Researcher: The target is a helix-turn-helix transcriptional regulator from Prevotellaceae: MSDEDWKELADTVEKTIPNFIPRLKNKLNDKDYQICLLIRLGFTTSLIARLLGLSDAAISKSRKTMLKKLCGKIGKPKDFDKYVLQIQ

The starting nanobody, numbered sequentially like the target, is: QVQLQESGGGSVQAGGSLRLSCVASGSLSNAKNFDWYRQAPGKQRELVAGIVGDGFTDYGDFVKGRFTISRDNAKNTVYLQMDSLKPEDTAVYYCAANGRVARGLYRTYWGHGTQVTVSS

Predicted starting complex, target first:
């Protein structure tokens, strides 16, 4: 995806789900924030990995690391997806 | 009417504790995201703690285990237990909730704030 495509995607999500900014954008690097944007839009791990040029393992590790960093919780990658999907 | 009402602020000495309460009414009583923010004079409002969806909690880095957010759904009330308070925690604390205004569209609603003052 181009830089313009990422900006348009982020702007749309941020306008509709304002808590994405203080909870995710302000706390995460650009790569991890892009992972969160794609999770919110329902992308699978493998499609996220392809779009970002990363392995499936790298995406799963990032999701677990973010869960611990943001929620103080040790869990599965899918637990992080639940958190992201419930941000309003 | 949509309302958030904070209470429980006050003055304490460093090392002390306070428990803040926020009662949600109207459409916000069904909200799934509740937060506490704080704002000290001359500073930007910052996230202190939040509840997201089915019991996920998150905290600002400065909290370092000193505060605990919780919710009592029967009372439509969200709490912030603040322990080991420091003078730098002095601020106005705001309750916030995210209410749905259309399919997939959310807006943040704010309470009026409650003052917390921590003296050394």
């Amino acid at each position: 995806m181009s830089d313009e495509d990422w900006k348009e995607l982020a702007d749309t999500v941020e306008k509709t789900i304002p808590n994405f900014i203080p909870r995710l954008k302000n706390k995460l690097n650009d790569k991890d924030y892009q992972i969160c944007l794609l999770i919110r839009l329902g992308f699978t791990t493998s499609l996220i990995a392809r779009l970002l040029g990363l392995s499936d393992a790298a995406i799963s590790k990032s999701r677990k690391t973010m869960l611990k960093k943001l929620c103080g919780k040790i869990g599965k990658p899918k637990d992080f997806d639940k958190y992201v999907l419930q941000i309003q | 009417q949509v309302q958030l009402q904070e209470s429980g602020g006050g003055s304490v000495q460093a090392g002390g504790s306070l428990r803040l309460s926020c009662v949600a009414s109207g459409s916000l009583s069904n909200a799934k995201n509740f937060d506490w923010y704080r704002q000290a004079p001359g500073k930007q409002r910052e996230l202190v703690a939040g509840i997201v969806g089915d019991g996920f909690t998150d905290y600002g880095d400065f909290v370092k285990g000193r505060f605990t957010i919780s919710r009592d759904n029967a009372k439509n009330t969200v709490y912030l237990q603040m322990d080991s308070l420091k003078p730098e925690d002095t601020a106005v604390y705001y309750c916030a909730a995210n209410g749905r205004v259309a399919r997939g569209l959310y807006r943040t609603y704010w309470g009026h704030g409650t003052q917390v003052t921590v003296s050394s």

Modeller: All structures and binding outcomes here are predictions from modelled complexes, not measurements.

Researcher: The first step mutates the binder's asparagine 33 to glutamine, isoleucine 51 to glutamate and aspartate 54 to asparagine. Keep or drop?

Modeller: Predicted binding barely shifts, so the start remains the working design. In CDR1, Gln33 retains a hydrogen bond to the target's Gln88 backbone but loses the one to Gln86. In CDR2, Asn54 gains packing against Gln86, while Glu51 makes no lasting contact. Gains and losses may cancel.

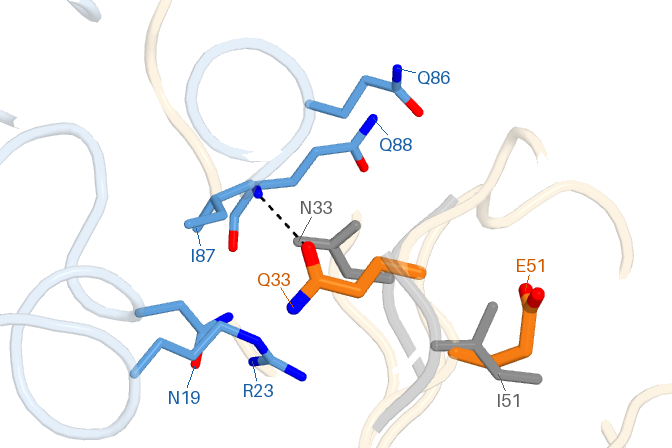
Asparagine 33 to glutamine and isoleucine 51 to glutamate near target Arg23 and Gln86 to Gln88, with old side chains gray, new ones orange and target residues blue. The close-ups each come from a single predicted structure, whose polar contacts are dashed; a bond that most other predictions lack is treated as absent in the text.

Researcher: Is leucine 105 to threonine, in CDR3, neutral?

Modeller: No, it's predicted to help, and it joins the working design. Both side chains rest against the target's Thr16. A smaller, more polar residue may suit that spot, but the contacts don't explain the gain.

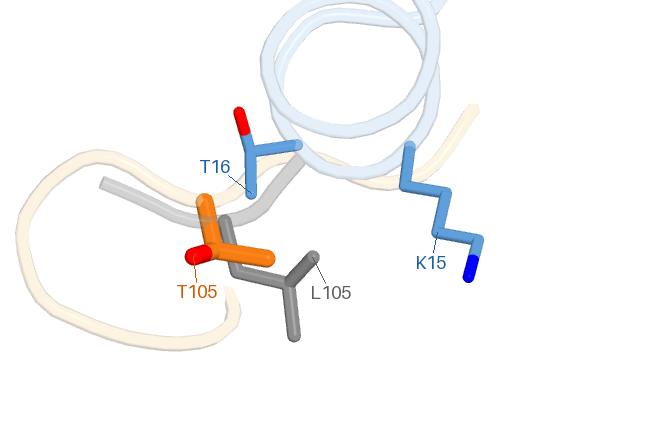
Leucine 105 to threonine beside target Lys15 and Thr16.

Researcher: Do phenylalanine 34 to methionine and aspartate 54 to asparagine give better affinity?

Modeller: Yes, predicted affinity improves, and both carry forward. Met34 has no regular target contact, and Asn54 preserves a backbone hydrogen bond to the target's Gln86. The binder's Phe56 and Asp58 gain packing on target Asp79 and Tyr83, respectively. CDR2 may sit more snugly, though neither mutation can be credited alone.

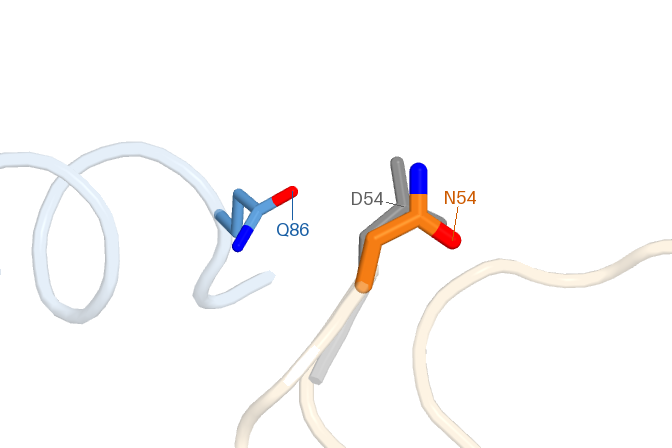
Aspartate 54 to asparagine beside target Gln86.

Researcher: Would you keep glycine 53 to serine, phenylalanine 56 to tyrosine and asparagine 98 to leucine?

Modeller: Drop them; predicted binding suffers badly, and the binder docks differently. Phe56 lay against the target's Cys71, Lys73, Asp79, Lys82 and Tyr83, whereas Tyr56 meets Arg23. In CDR3, residue 98 leaves target Gln88 for Ile21, Lys25 and Asn26. Any of the three could be responsible.

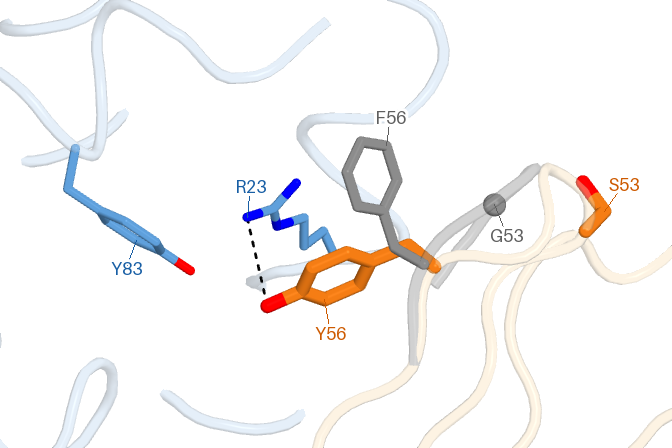
Phenylalanine 56 to tyrosine and glycine 53 to serine near target Arg23 and Tyr83, with the earlier binder overlaid on the new pose.

Researcher: Are threonine 57 to isoleucine, aspartate 58 to tyrosine and threonine 105 to valine neutral together?

Modeller: Yes, about neutral in the prediction, so they aren't adopted. Asp58 forms a salt bridge with the target's Arg23 and a hydrogen bond with Tyr83. In a shifted pose, Tyr58 hydrogen-bonds to Arg23 and leans on Cys71 and Tyr83, perhaps offsetting the lost charge pair. Ile57 and Val105 make no consistent contact.

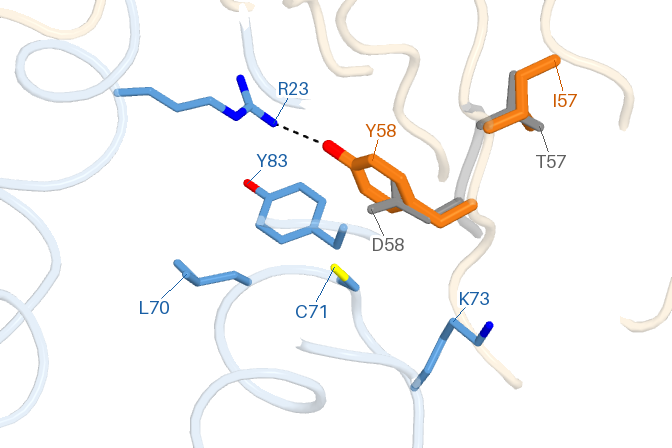
Aspartate 58 to tyrosine and threonine 57 to isoleucine near target Arg23, Cys71 and Tyr83, with the earlier binder overlaid on the new pose.

Researcher: Does affinity improve with asparagine 33 to serine and aspartate 58 to leucine?

Modeller: No, predicted affinity is far poorer, with no reliable pose. Leucine can neither pair with the target's Arg23 nor hydrogen-bond to Tyr83, and serine may be too short to reach the Gln88 backbone. Either loss could matter.

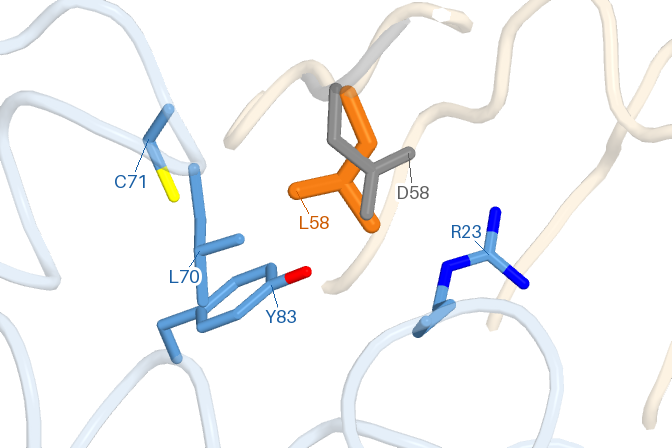
Aspartate 58 to leucine near target Arg23 and Tyr83, placed on the earlier pose.

Researcher: Keep or drop asparagine 54 to glutamate?

Modeller: Either way; predicted binding holds steady, and the working design stands. Both residues bond to the target's Gln86 through their own backbone, which probably explains the tolerance.

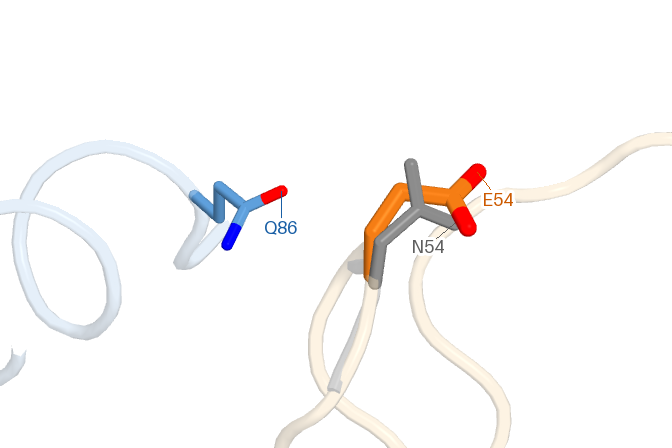
Asparagine 54 to glutamate beside target Gln86.

Researcher: Is it neutral to combine serine 29 to alanine, asparagine 54 to glutamate and asparagine 98 to serine?

Modeller: No, the prediction improves, making this the working design. Glu54 adds packing and another hydrogen bond to the target's Gln86, and the binder's Tyr106 gains a hydrogen bond to target Arg40. Ser98 only grazes target Gln88, where asparagine packed, and Ala29 stays clear. Since Glu54 alone was neutral, the gain seems to need at least one companion mutation.

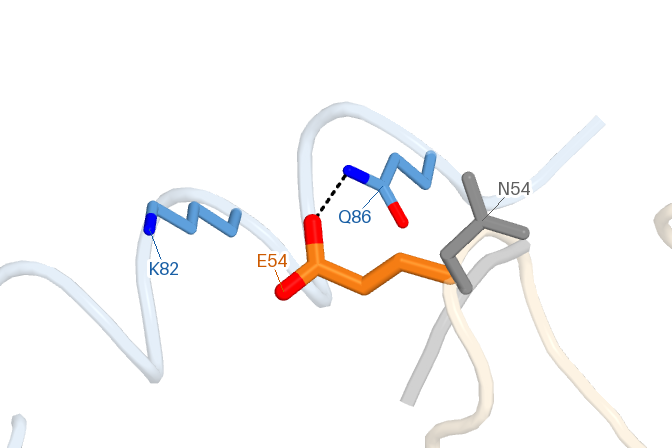
Asparagine 54 to glutamate near target Lys82 and Gln86.

Researcher: Do glycine 53 to threonine and aspartate 58 to histidine raise affinity?

Modeller: No, modelled affinity falls sharply, and the pose becomes uncertain. Histidine lacks the negative charge that complements the target's Arg23. Threonine may also crowd or strain CDR2 where glycine skims target Gln86.

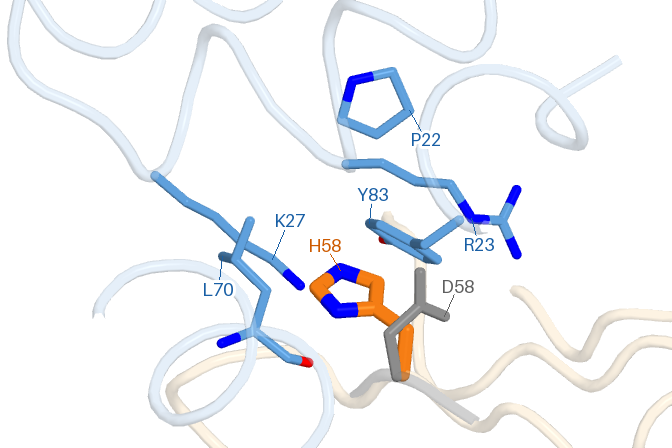
Aspartate 58 to histidine near target Arg23 and Tyr83, placed on the earlier pose.

Researcher: Would you keep asparagine 33 to leucine with glycine 99 to tyrosine?

Modeller: Drop them; predicted binding is much worse, without a convincing pose. Leucine's side chain can't reproduce Asn33's hydrogen bond to the target's Gln86 backbone. Tyrosine adds bulk where Gly99 just brushes target Gln88, so crowding is also possible.

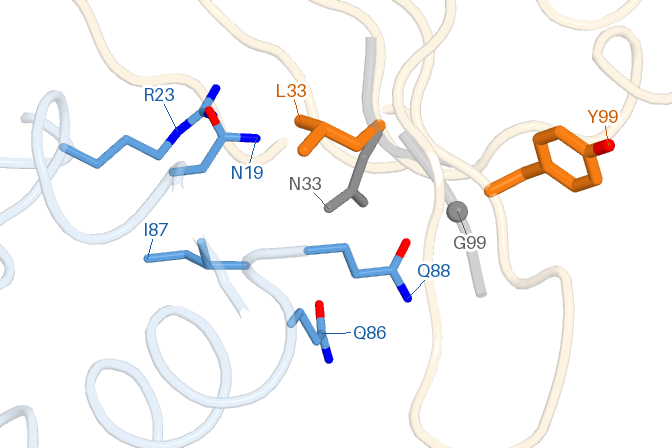
Asparagine 33 to leucine and glycine 99 to tyrosine near target Gln86 to Gln88, placed on the earlier pose.

Researcher: Are glycine 53 to leucine, phenylalanine 56 to valine and aspartate 58 to glutamine neutral?

Modeller: No, they're predicted to be very harmful, and no dependable pose emerges. Valine probably can't span Phe56's patch on the target, now Leu67, Cys71, Asp79, Lys82 and Tyr83. Glutamine also forfeits the salt bridge to Arg23, and Leu53 adds bulk, so the causes are entangled.

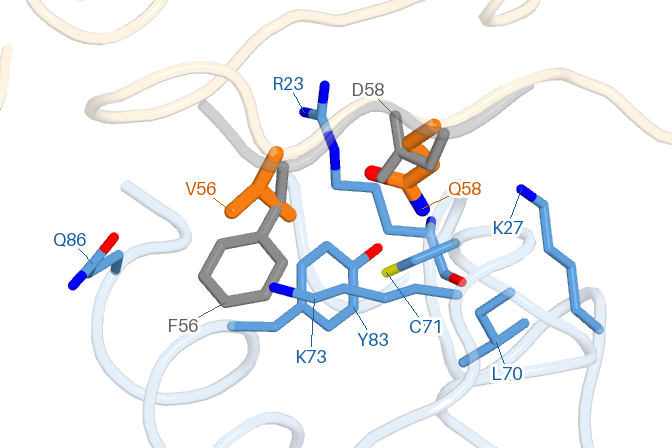
Phenylalanine 56 to valine and aspartate 58 to glutamine near target Arg23, Cys71 and Tyr83, placed on the earlier pose.

Researcher: Is affinity better with glycine 53 to serine, phenylalanine 56 to tyrosine and tyrosine 106 to alanine?

Modeller: No, it's predicted to be far weaker. Tyr56 gains a hydrogen bond to the target's Asp79 backbone but leaves Leu67 and Cys71. Ser53 bonds to target Gln86 while the binder's Glu54 loses its hold there, and Ala106 gives up target Arg40 and Gln88. The new hydrogen bonds apparently don't repay those losses.

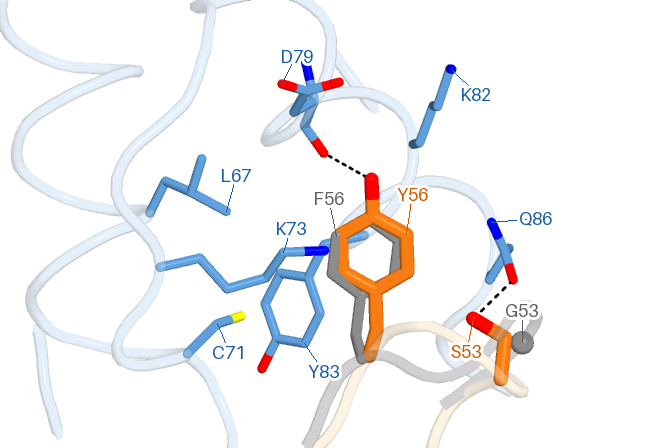
Phenylalanine 56 to tyrosine and glycine 53 to serine near target Leu67, Cys71, Asp79 and Gln86.

Researcher: Keep or drop valine 52 to tryptophan, glutamate 54 to serine and phenylalanine 56 to tyrosine?

Modeller: Drop them; expected binding falls steeply, with no trustworthy pose. Val52 nestles among the target's Arg23, Tyr83, Gln86 and Ile87, where tryptophan may not fit. The other two mutations could disturb the contacts with Gln86 and the Leu67 patch.

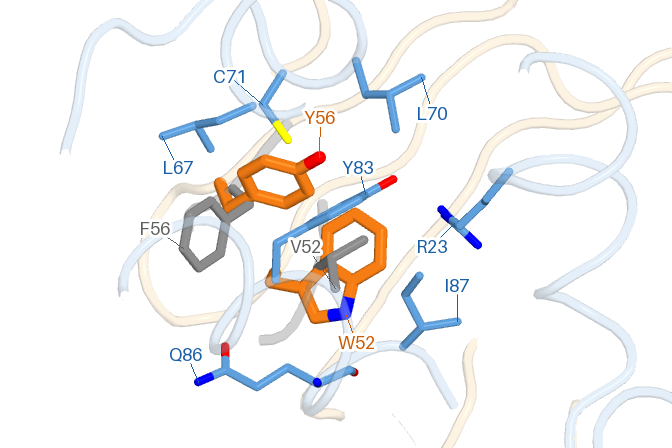
Phenylalanine 56 to tyrosine and valine 52 to tryptophan near target Arg23, Leu67, Tyr83 and Ile87, placed on the earlier pose.

Researcher: Is phenylalanine 56 to leucine neutral by itself?

Modeller: No, the predicted loss is large. Of the ring's target partners, leucine retains only Tyr83. The binder's Val52 also loses target Arg23, and Glu54 loosens on Gln86. This isolates position 56: being hydrophobic seems insufficient without the broad, flat ring.

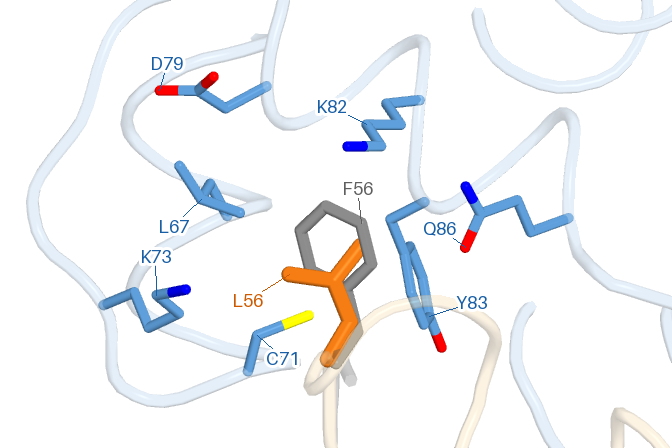
Phenylalanine 56 to leucine near target Leu67, Cys71, Asp79, Lys82 and Tyr83.

Researcher: Do glycine 50 to asparagine and threonine 57 to glutamine improve affinity?

Modeller: No, computed affinity is much poorer, and the pose is unresolved. Gly50 hardly meets the target's Arg23, and Thr57 only skirts Leu70 and Cys71, so lost contacts explain little. A side chain at 50 might crowd Arg23.

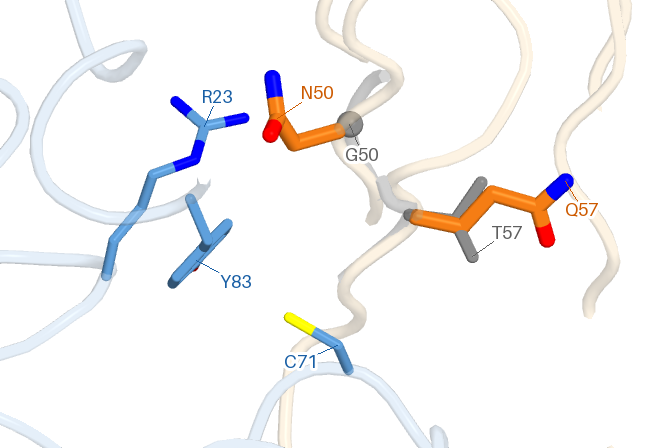
Glycine 50 to asparagine and threonine 57 to glutamine near target Arg23, Cys71 and Tyr83, placed on the earlier pose.

Researcher: Would you keep glycine 53 to alanine, serine 98 to glycine and tyrosine 106 to tryptophan?

Modeller: Drop them; predicted binding suffers greatly. Trp106 loses tyrosine's hydrogen bond to the target's Arg40 and its packing on Gln88, and Gly98 makes no persistent contact. Ala53 presses on target Gln86 while the binder's Glu54 loses its backbone bond there. As with Ser53, a side chain here may displace its neighbour.

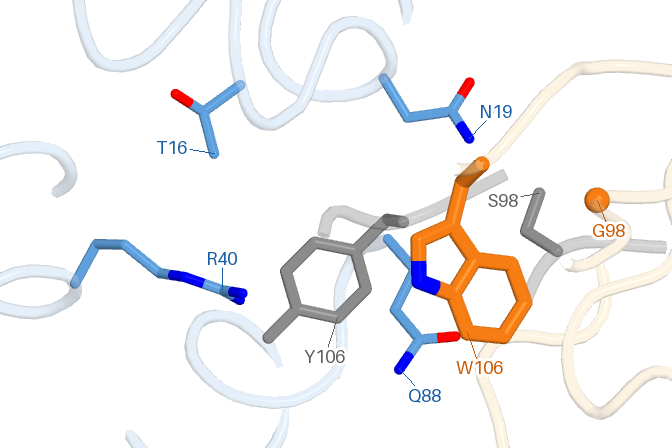
Tyrosine 106 to tryptophan and serine 98 to glycine near target Asn19, Arg40 and Gln88.

Researcher: Which design is best overall?

Modeller: The one from step eight, with Ala29, Met34, Glu54, Ser98 and Thr105. It is predicted to bind far better than the start, with a confidently modelled interface: QVQLQESGGGSVQAGGSLRLSCVASGSLANAKNMDWYRQAPGKQRELVAGIVGEGFTDYGDFVKGRFTISRDNAKNTVYLQMDSLKPEDTAVYYCAASGRVARGTYRTYWGHGTQVTVSS

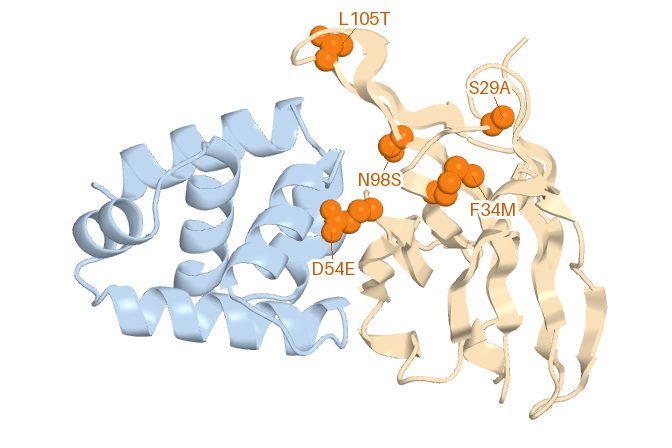
The final complex, with the target pale blue, the binder pale orange and side chains that differ from the start as orange spheres.

Researcher: What does this target want from a binder?

Modeller: The predictions favor a CDR2 fitted closely against the target's helices. That means phenylalanine at 56 across target Leu67, Cys71 and Tyr83, compact Val52 among Arg23, Tyr83 and Ile87, and a backbone bond from position 54 to Gln86. The target's Arg23 pairs with binder Asp35 and Asp58, although tyrosine at 58 is tolerated in one combination. At the target's tail, the models favor an amide at binder position 33 to bond with the backbone, and Tyr106 linking Gln88 with Arg40.

The clearest thing to avoid is swapping the ring at 56 for leucine. Tyrosine there, side chains in place of glycines 50, 53 and 99, bulk at 52 and replacing Tyr106 also look unfavorable, but those appear only alongside other mutations, so their individual costs remain uncertain.